# Antibody Fv design against a Listeria booriae cupin domain-containing protein

The target was the (S)-ureidoglycine aminohydrolase cupin domain-containing protein from Listeria booriae, possibly a single domain of it.

Target sequence: MSVLKVVKKPIIAKAVQFTGDNSFSINALIALCGSVDVYEECFFFKDGELFVRTLEGEFRVTKGSYVIKGNFNEFWAIKEHIFNETYEIT

Starting Fv, with each chain numbered sequentially: VH: QVQLQESGAELMKPGASVKLSCKTSGYTFTYYNMEWLKQRPGHGLEWVGEIDPLFGSTKYNEKFKGRATFTADTSSNMAYMQLSSLTTEDSAIYYCARMEGLGDIRPLYWGQGTSVTVSS VL: DIVMTQSPSSLSVSAGEKVTLSCKSSQSLLYEYLGRNFLAWYQQKPGQAPKLLIYGASTRYSGVPDRFTGSGSGTDFTLTISSVQAEDLAVYYCQNTRSSTPTFGAGTKLELK

Predicted starting complex, target first:
């Protein structure tokens, strides 16, 4: 058994910054998803907070976080400071 | 200014394949999905499908699945639709149209349309 | 797929008249959380590609004259032209923009007497 040393392949993705429960931010998420129906499958609000549905569960998307669409059409969220350290806007 | 320039009219035989092009300018090609639409007299507008030029991912209307193929060339800002196994029912005007990026506007900018005529 | 039904299929009016075009969807286009309807209206003049008039059921696209008014919610929508002008001769389409497979109505042809 050994620990692998790995380097992640650079993969282009699409991102939207969630700025809170407002129409601009939600319209941007709908655009990222492509339709309201896909948005509703992948995202919901509970007690005024946005959540993203993944195969591993439902995770909170905090205000200021970026929602990422990957090249396998998967969604996740990352806090703003981590996004700034790990992604480049091209 | 945003422009979508489609290829010229096509005269085709049943059973053949056609490839239509849509040359884009005036915007960043990978930021917006491209839609393809069919308009036949008496049948209104039908959505054929869309391509995300950033990922190359596609969605097709079930009516065209297996016969329509979308591609995008980001180096030339060109979108393509190939339609195979043509029948006379494929005779129509085909549009490329840019999906708008705020979620509530689908086609905003349209090409001029390409006429495809399929006759025996 | 959401079926979009437009009526009438055609109508003929004199310049200056008010017209109302109907569009009905088989399912609600309302996204209740935002109170937004995902419905668009297009104008297609002879020999031209469609042009966006209205999105979000009631919002005019930039440059669209204010004689065009979109209204309605849920499954029932209307496009009203308050004073029809000669350049309004066209076919008008509504479009479901809510679902992943967008669908159009069959259109309403507006003719001028």
């Amino acid at each position: 058994m050994s620990v692998l040393k790995v380097v992640k392949k650079p993969i282009i993705a699409k991102a939207v910054q969630f700025t809170g429960d407002n129409s601009f931010s939600i319209n941007a998420l709908i655009a990222l998803c492509g339709s309201v129906d896909v948005y509703e499958e992948c995202f919901f609000f509970k007690d005024g907070e946005l959540f993203v549905r993944t195969l591993e569960g439902e995770f909170r998307v905090t205000k200021g976080s970026y929602v990422i669409k990957g090249n396998f059409n998967e969604f996740w969220a990352i806090k703003e400071h981590i996004f700034n350290e790990t992604y480049e806007i091209t | 200014q945003v422009q979508l320039q489609e290829s010229g009219a096509e005269l085709m035989k049943p059973g053949a394949s056609v490839k239509l092009s849509c040359k884009t300018s005036g915007y960043t090609f990978t930021y917006y999905n491209m839609e393809w639409l069919k308009q036949r007299p008496g049948h209104g507008l039908e959505w054929v499908g869309e391509i995300d030029p950033l990922f190359g991912s596609t969605k097709y209307n079930e009516k065209f699945k297996g016969r329509a193929t979308f591609t995008a060339d980001t180096s030339s800002n060109m979108a393509y639709m190939q339609l195979s196994s043509l029948t006379t029912e494929d005779s129509a005007i085909y549009y490329c149209a840019r999906m708008e990026g705020l979620g509530d506007i689908r086609p905003l900018y349209w090409g001029q349309g390409t006429s495809v005529t399929v006759s025996s | 797929d959401i079926v979009m039904t437009q009526s009438p299929s055609s109508l003929s009016v004199s310049a200056g008249e008010k017209v109302t075009l109907s569009c009905k969807s088989s399912q609600s286009l309302l996204y209740e959380y935002l109170g937004r309807n995902f419905l668009a209206w297009y104008q297609q003049k002879p020999g031209q590609a469609p042009k966006l008039l209205i999105y979000g059921a009631s919002t005019r696209y930039s440059g669209v004259p204010d004689r065009f008014t979109g209204s309605g919610s849920g499954t029932d929508f209307t496009l009203t032209i308050s004073s029809v002008q000669a350049e309004d001769l066209a076919v008008y389409y509504c479009q479901n923009t809510r679902s992943s497979t967008p669908t159009f109505g069959a259109g309403t042809k507006l003719e001028l007497k």

All structures and outcomes described here were predicted by computation, and none was measured in an experiment.

## Step 1: Heavy-chain F55T and light-chain S99R

The paired replacements heavy-chain F55T and light-chain S99R scored about level with the starting design, which remained the incumbent. In CDR-H2, Phe55 had rested against the target's Ala13, Lys14, Gly70 and Asn71, whereas the smaller threonine reached only Ile12 and Ala13. In CDR-L3, Arg99 lay against the target's Asp37, which serine had only grazed.

Nearby, light-chain Ser100 gained a backbone hydrogen bond to Asp37, while light-chain Arg98 lost its salt bridge to that residue. Gains and losses may have cancelled, though neither replacement was tested alone.

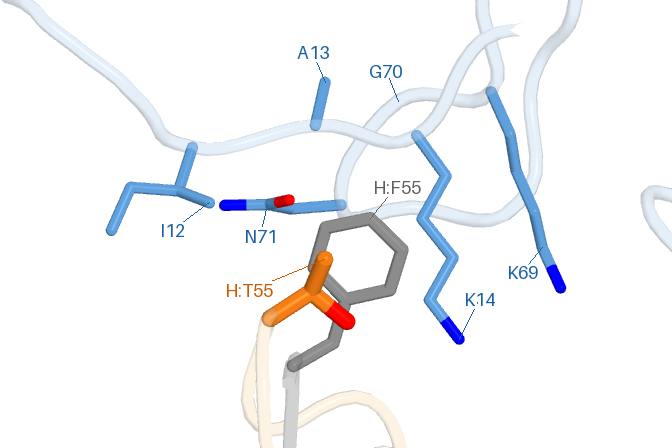
Heavy-chain F55T beside target Ile12, Ala13, Lys14, Gly70 and Asn71, with the old side chain in gray, the new one in orange and target residues in blue. Only one of the repeated predictions is pictured each time, with dashes for its possible hydrogen bonds; a bond that most other predictions lack is treated as absent in the text.

## Step 2: Light-chain S99Y/S100Y

Light-chain S99Y/S100Y made no appreciable difference to the calculation and was not kept. Both CDR-L3 serines had been at the fringe of the interface. Tyr99 now leaned on the target's Asp37, and Tyr100 met Val38 and formed a backbone hydrogen bond with Asp37. However, light-chain Arg98 again lost its Asp37 salt bridge, and heavy-chain Phe55 drew away from the target's Gly70. The larger rings apparently traded one set of contacts for another.

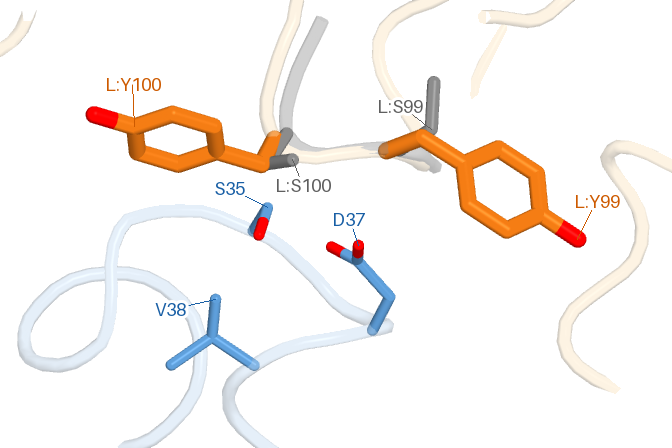
Light-chain S99Y/S100Y near target Ser35, Asp37 and Val38.

## Step 3: Heavy-chain M99I/G103L

With heavy-chain M99I/G103L in CDR-H3, the modelled interaction was essentially unchanged, and the incumbent stayed. Position 99 had no consistent contact with the target as either methionine or isoleucine. Gly103 had skimmed the target's helical Asn27, Ile30 and Ala31, but leucine found no lasting partner there. Light-chain Arg36 also lost its hydrogen bond to Asn27, without an evident net cost.

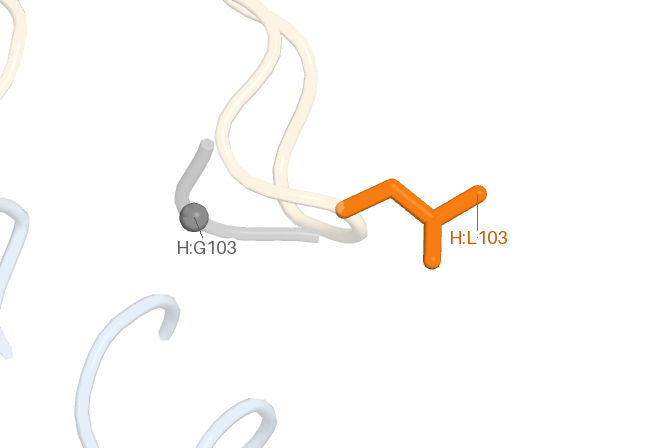
Heavy-chain G103L, with the old binder laid onto the new pose and no target residue close enough to be drawn.

## Step 4: Heavy-chain S57N

Heavy-chain S57N performed about as well as the incumbent in silico and was set aside. Ser57 in CDR-H2 had been just within reach of the target's Asn73. The longer asparagine hydrogen-bonded to it, and heavy-chain Phe55 added a contact with the target's Ile12. A hydrogen bond at the edge of an interface often merely substitutes for one with water, which could explain the lack of benefit.

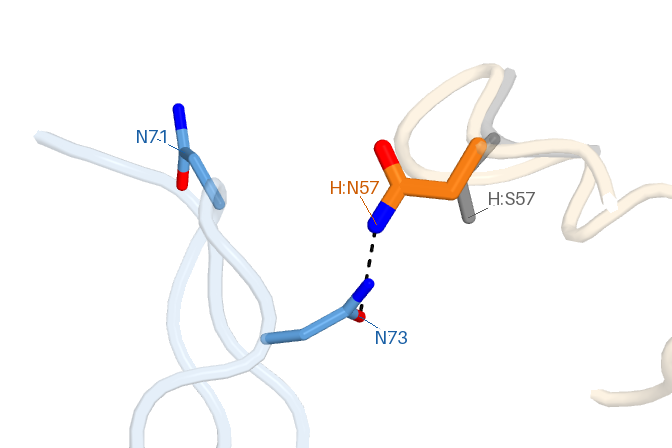
Heavy-chain S57N beside target Asn71 and Asn73.

## Step 5: Light-chain Y33R

Light-chain Y33R was favored by the calculation and became the incumbent. Tyr33 in CDR-L1 had hydrogen-bonded to the target's Asp21 while lying against Ile26 and Phe45. Arginine kept both hydrophobic contacts and formed a salt bridge with Asp21.

This site combined an acidic loop residue with a nonpolar surface, and arginine probably suited it by offering a positive tip on an aliphatic stem. Elsewhere, heavy-chain Arg106 gained a hydrogen bond to the backbone of the target's Gly34, and light-chain Tyr31 gained contact with Ile26, either of which may have contributed.

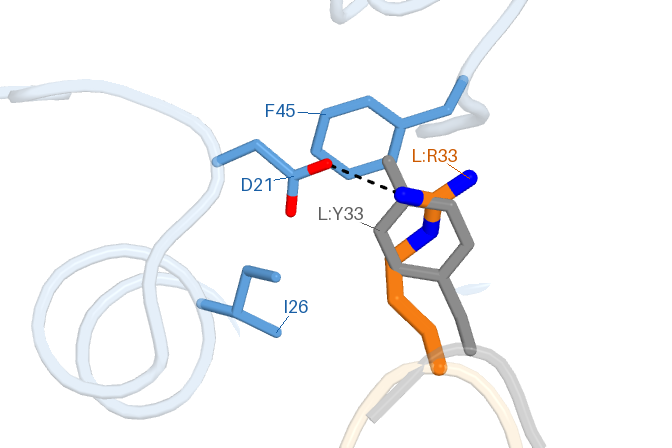
Light-chain Y33R among target Asp21, Ile26 and Phe45.

## Step 6: Heavy-chain L54D

The modelled interaction got weaker with heavy-chain L54D, so leucine was retained. Leu54 in CDR-H2 had nestled against the target's Ile12 and Lys14. Aspartate only brushed Ile12 and formed no salt bridge with the lysine, and heavy-chain Arg106 lost its bond to the target's Gly34.

Lys14 already had an acidic partner in heavy-chain Asp52. Position 54 therefore seemed to serve as nonpolar cover for the isoleucine and the lysine's hydrocarbon stem, a role that a short, charged side chain fills poorly.

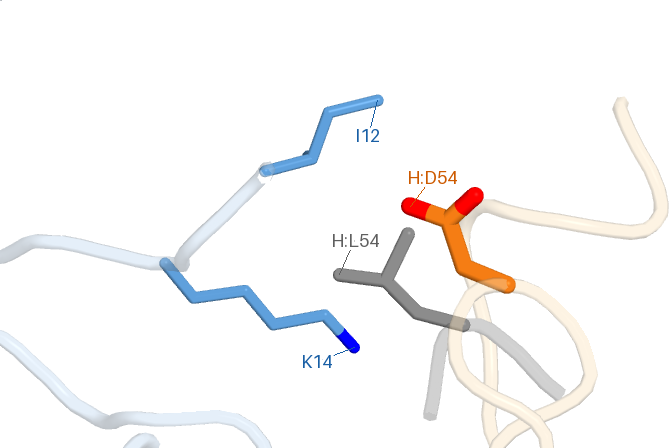
Heavy-chain L54D next to target Ile12 and Lys14.

## Step 7: Heavy-chain F55L

Heavy-chain F55L was neutral by the score and was not adopted. In the incumbent, Phe55 spanned the target's Ala13, Lys14, Lys69, Gly70 and Asn71. Leucine kept Ala13, Lys14 and Lys69, gave up Gly70 and Asn71, and picked up Ile12. The patch evidently tolerated a smaller aliphatic group, perhaps because the new contact made up for those lost.

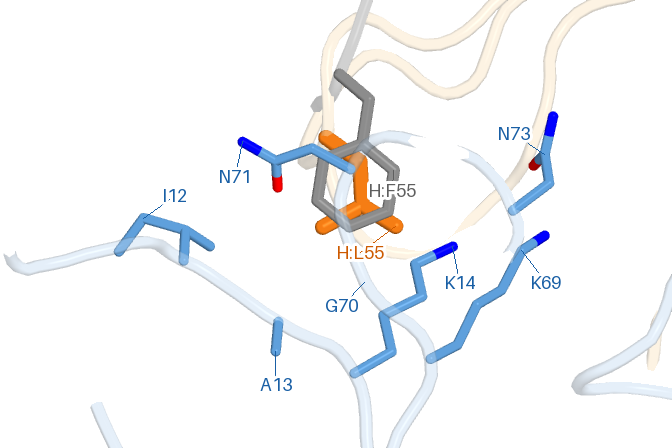
Heavy-chain F55L with target Ile12, Ala13, Lys14, Lys69, Gly70 and Asn71.

## Step 8: Light-chain R33W

Light-chain R33W underperformed the incumbent in silico, and arginine stayed. Tryptophan still touched the target's Ile26 and Phase-neutral surface at Phe45, and it lay against Asp21, but it could not supply the salt bridge. Since tyrosine had also been inferior to arginine here, positive charge beside Asp21 appeared to matter more than aromatic surface.

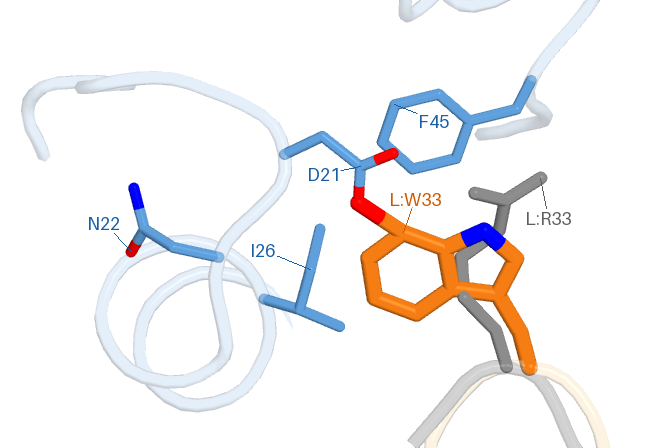
Light-chain R33W among target Asp21, Asn22, Ile26 and Phe45.

## Step 9: Heavy-chain S57T

The calculation barely distinguished heavy-chain S57T from the incumbent, which was retained. Threonine made only glancing contact with the target's Asn71 and Asn73, much as serine had with Asn73. Its extra methyl group found little to cover, consistent with a peripheral position that was indifferent among small polar residues.

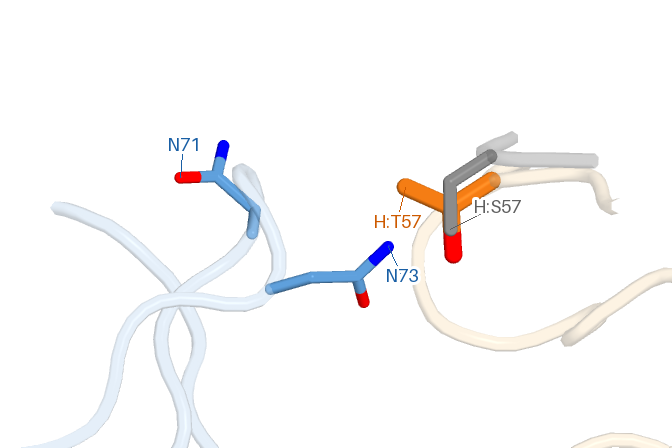
Heavy-chain S57T beside target Asn71 and Asn73.

## Step 10: Heavy-chain G103I

Heavy-chain G103I was expected to hurt binding and was dropped. Isoleucine settled against the target's Ile30 and Ala31, which glycine had only skimmed, so the contacts did not explain the result. A β-branched residue may have strained the CDR-H3 backbone. The unbranched β-carbon of leucine might account for its being tolerated in step 3, although that design carried a second replacement.

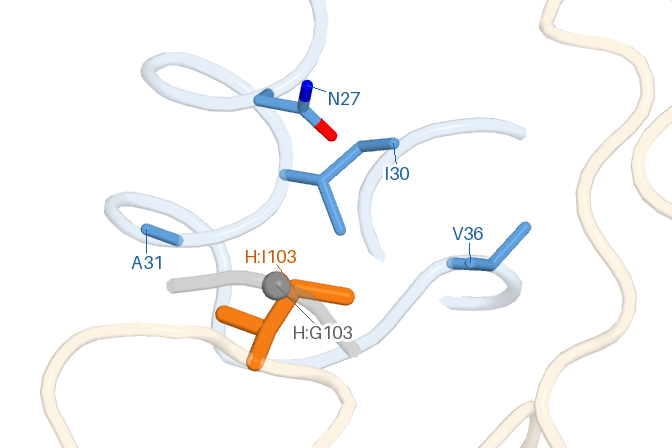
Heavy-chain G103I facing target Asn27, Ile30, Ala31 and Val36.

## Step 11: Heavy-chain D104S and light-chain R33F

Heavy-chain D104S combined with light-chain R33F was far inferior by the score and was discarded. The Fv could no longer be placed reliably on the target, so no new contacts could be read.

Phenylalanine necessarily removed the charge that had paired with the target's Asp21, but tyrosine and tryptophan had lacked it too without such a collapse. Asp104 had made no persistent target contact, yet might have supported the shape of CDR-H3. The damage could not be assigned to either replacement alone.

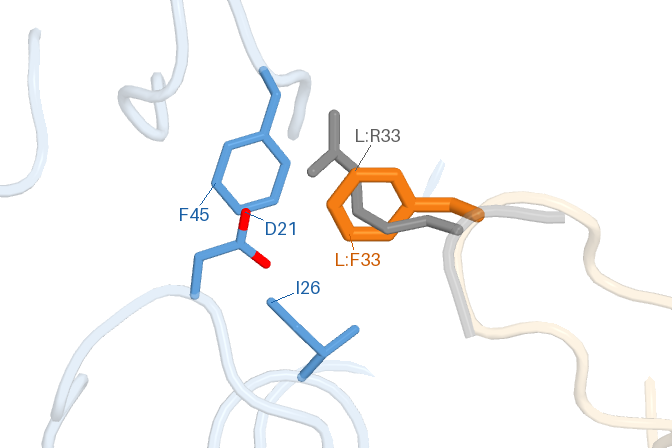
Light-chain R33F with target Asp21, Ile26 and Phe45.

## Step 12: Light-chain Y31F

Light-chain Y31F outperformed the incumbent in silico and took its place. Before and after, this CDR-L1 ring sat among the target's helical residues Ile26, Ile30, Val36, Tyr39 and Glu40, so the contacts alone did not account for the gain. The tyrosine hydroxyl had shown no hydrogen bond to the target. Removing it plausibly avoided the cost of stripping water from a polar group in largely hydrophobic surroundings.

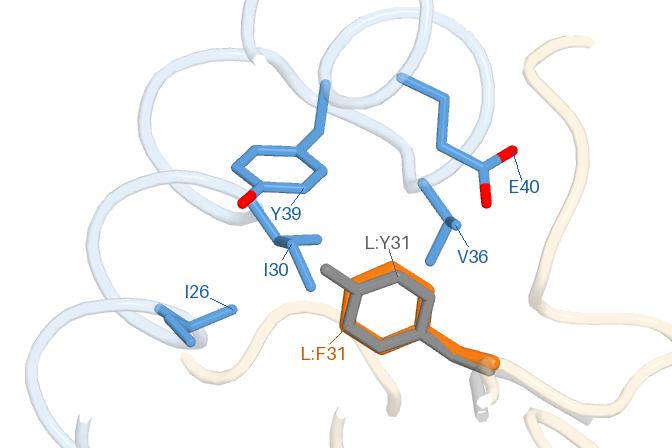
Light-chain Y31F surrounded by target Ile26, Ile30, Val36, Tyr39 and Glu40.

## Step 13: Heavy-chain F55L and light-chain R98E

The calculation disfavored heavy-chain F55L together with light-chain R98E, and neither was carried forward. Leu55 made the same contacts as in step 7, where it had been neutral on an earlier incumbent, which pointed to position 98 as the likely cause.

Arg98 in CDR-L3 had formed salt bridges with the target's Asp37 and Glu40. Glutamate preserved the main-chain hydrogen bonds to Val36 and Asp37 and the contact with Val36, but it lost the salt bridges and put negative charge close to Glu40. A new backbone hydrogen bond between light-chain Ser100 and the target's Ser35 did not compensate.

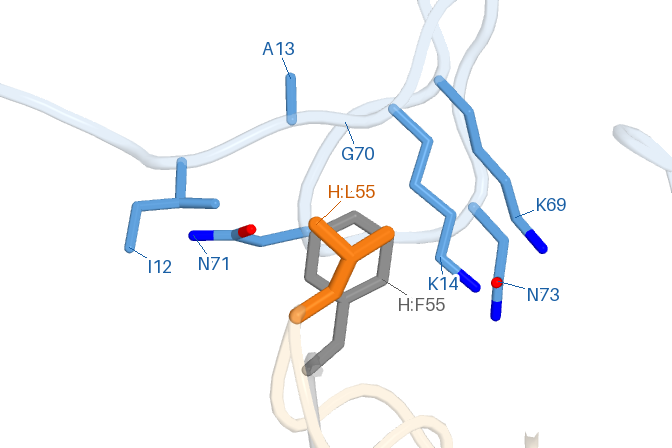
Heavy-chain F55L against target Ile12, Ala13, Lys14, Lys69, Gly70 and Asn71.

## Step 14: Light-chain L34Y/R98H

Light-chain L34Y/R98H weakened the modelled interaction, leaving the incumbent in place. Tyr34 in CDR-L1 kept leucine's contacts with the target's Ser23 and Ile26 and added hydrogen bonds to Asp21 and the backbone of Asn22. His98 retained the main-chain bonds but offered only a hydrogen bond to Asp37 in place of arginine's salt bridges.

Heavy-chain Asn33 gained a hydrogen bond to the target's Lys14, and light-chain Phe38 gained contact with Ile30. Meanwhile, light-chain Phe31 lost Glu40 and light-chain Arg33 lost Ile26. Loss of charge at position 98 would fit step 13, but the bulkier Tyr34 could also have disturbed its neighbors.

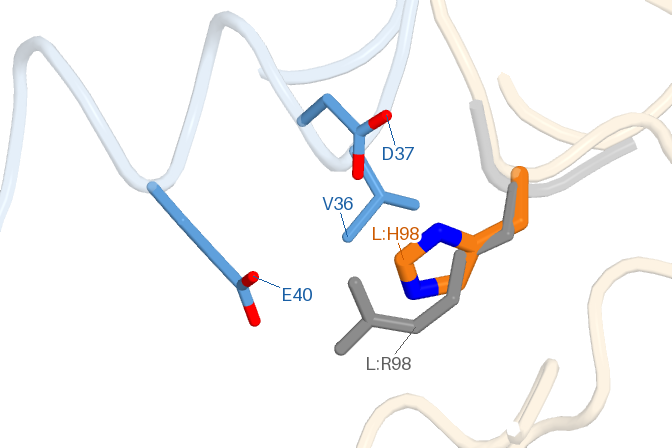
Light-chain R98H near target Val36, Asp37 and Glu40.

## Step 15: Heavy-chain F55W and light-chain F38Y

Heavy-chain F55W with light-chain F38Y was expected to help binding, and the pair entered the incumbent. Trp55 preserved phenylalanine's contacts with the target's Ala13, Lys14, Lys69, Gly70 and Asn71 and added a hydrogen bond to the backbone of Ile12. Unlike phenylalanine or leucine, tryptophan carries a donor on a broad, flat ring.

Tyr38 in CDR-L1 rested on the target's Val36 just as phenylalanine had. The visible change was thus at position 55, but no variant separated the contributions of the two replacements.

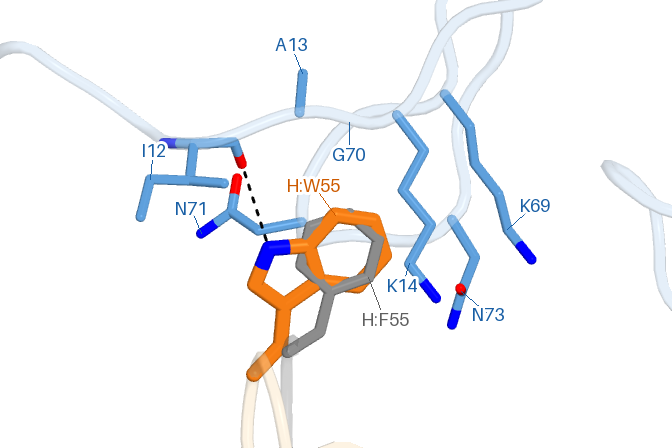
Heavy-chain F55W with target Ile12, Ala13, Lys14, Lys69, Gly70 and Asn71.

## Step 16: Heavy-chain S57N

Heavy-chain S57N, now alongside Trp55, left the modelled interaction about where it was and was not kept. Where serine had only grazed the target's Asn73, asparagine hydrogen-bonded to it and to the backbone of Asn71. As in step 4, added polar contacts brought no clear benefit, possibly because water served these groups equally well.

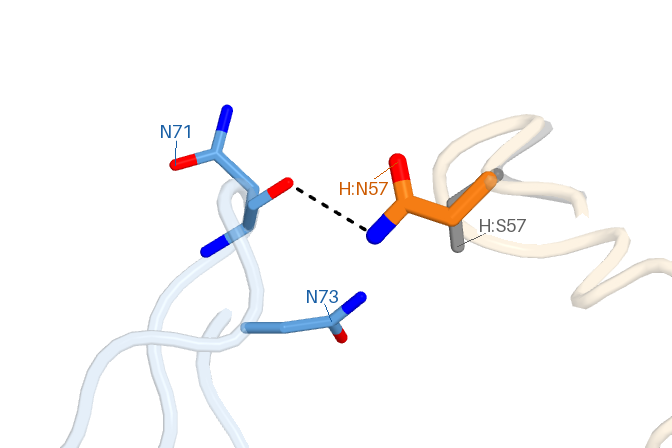
Heavy-chain S57N beside target Asn71 and Asn73.

## The resulting design

The best design came from step 15 and carried heavy-chain F55W and light-chain Y31F/Y33R/F38Y. It was far superior to the starting Fv by the score, and its interface was predicted with confidence.

Final sequence: VH: QVQLQESGAELMKPGASVKLSCKTSGYTFTYYNMEWLKQRPGHGLEWVGEIDPLWGSTKYNEKFKGRATFTADTSSNMAYMQLSSLTTEDSAIYYCARMEGLGDIRPLYWGQGTSVTVSS VL: DIVMTQSPSSLSVSAGEKVTLSCKSSQSLLFERLGRNYLAWYQQKPGQAPKLLIYGASTRYSGVPDRFTGSGSGTDFTLTISSVQAEDLAVYYCQNTRSSTPTFGAGTKLELK

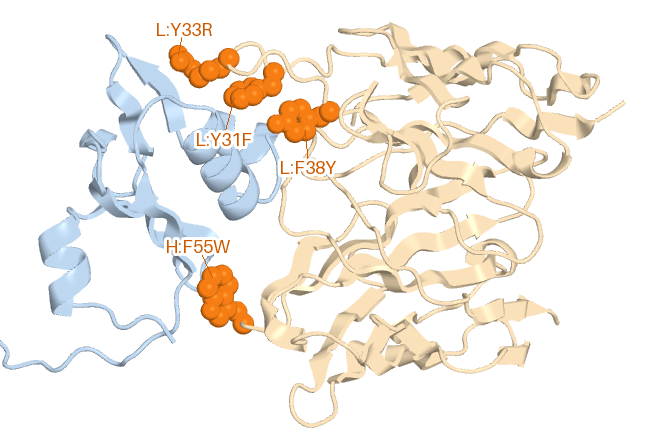
The whole final complex, with the target in pale blue, the binder in pale orange and the side chains that differ from the start as orange spheres.

## What the predictions favored on this target

On the light chain, the predictions favored a hydrophobic center flanked by positive charges. Phenylalanine was preferred to tyrosine at position 31, among the target's Ile26, Ile30, Val36 and Tyr39. Arg33 paired with Asp21 while covering Ile26 and Phe45, and Arg98 engaged Asp37 and Glu40 beside its main-chain bonds. Light-chain Leu34, Arg36, Tyr38 and Ser99 completed this face, meeting the target's Ile26, Asn27, Val36 and Asp37, respectively.

On the heavy chain, CDR-H2 carried the interface around the target's Lys14. Asp52 supplied the opposite charge, and position 54 favored nonpolar leucine. Position 55 tolerated smaller residues, but the best design held tryptophan there, bonded to the Ile12 backbone and accompanied by light-chain Tyr38.

The calculations argued against aromatic residues at light-chain 33, loss of positive charge at light-chain 98, aspartate at heavy-chain 54 and isoleucine at heavy-chain 103. Extra hydrogen bonds at heavy-chain 57 and added bulk at light-chain 99 and 100 offered no predicted advantage.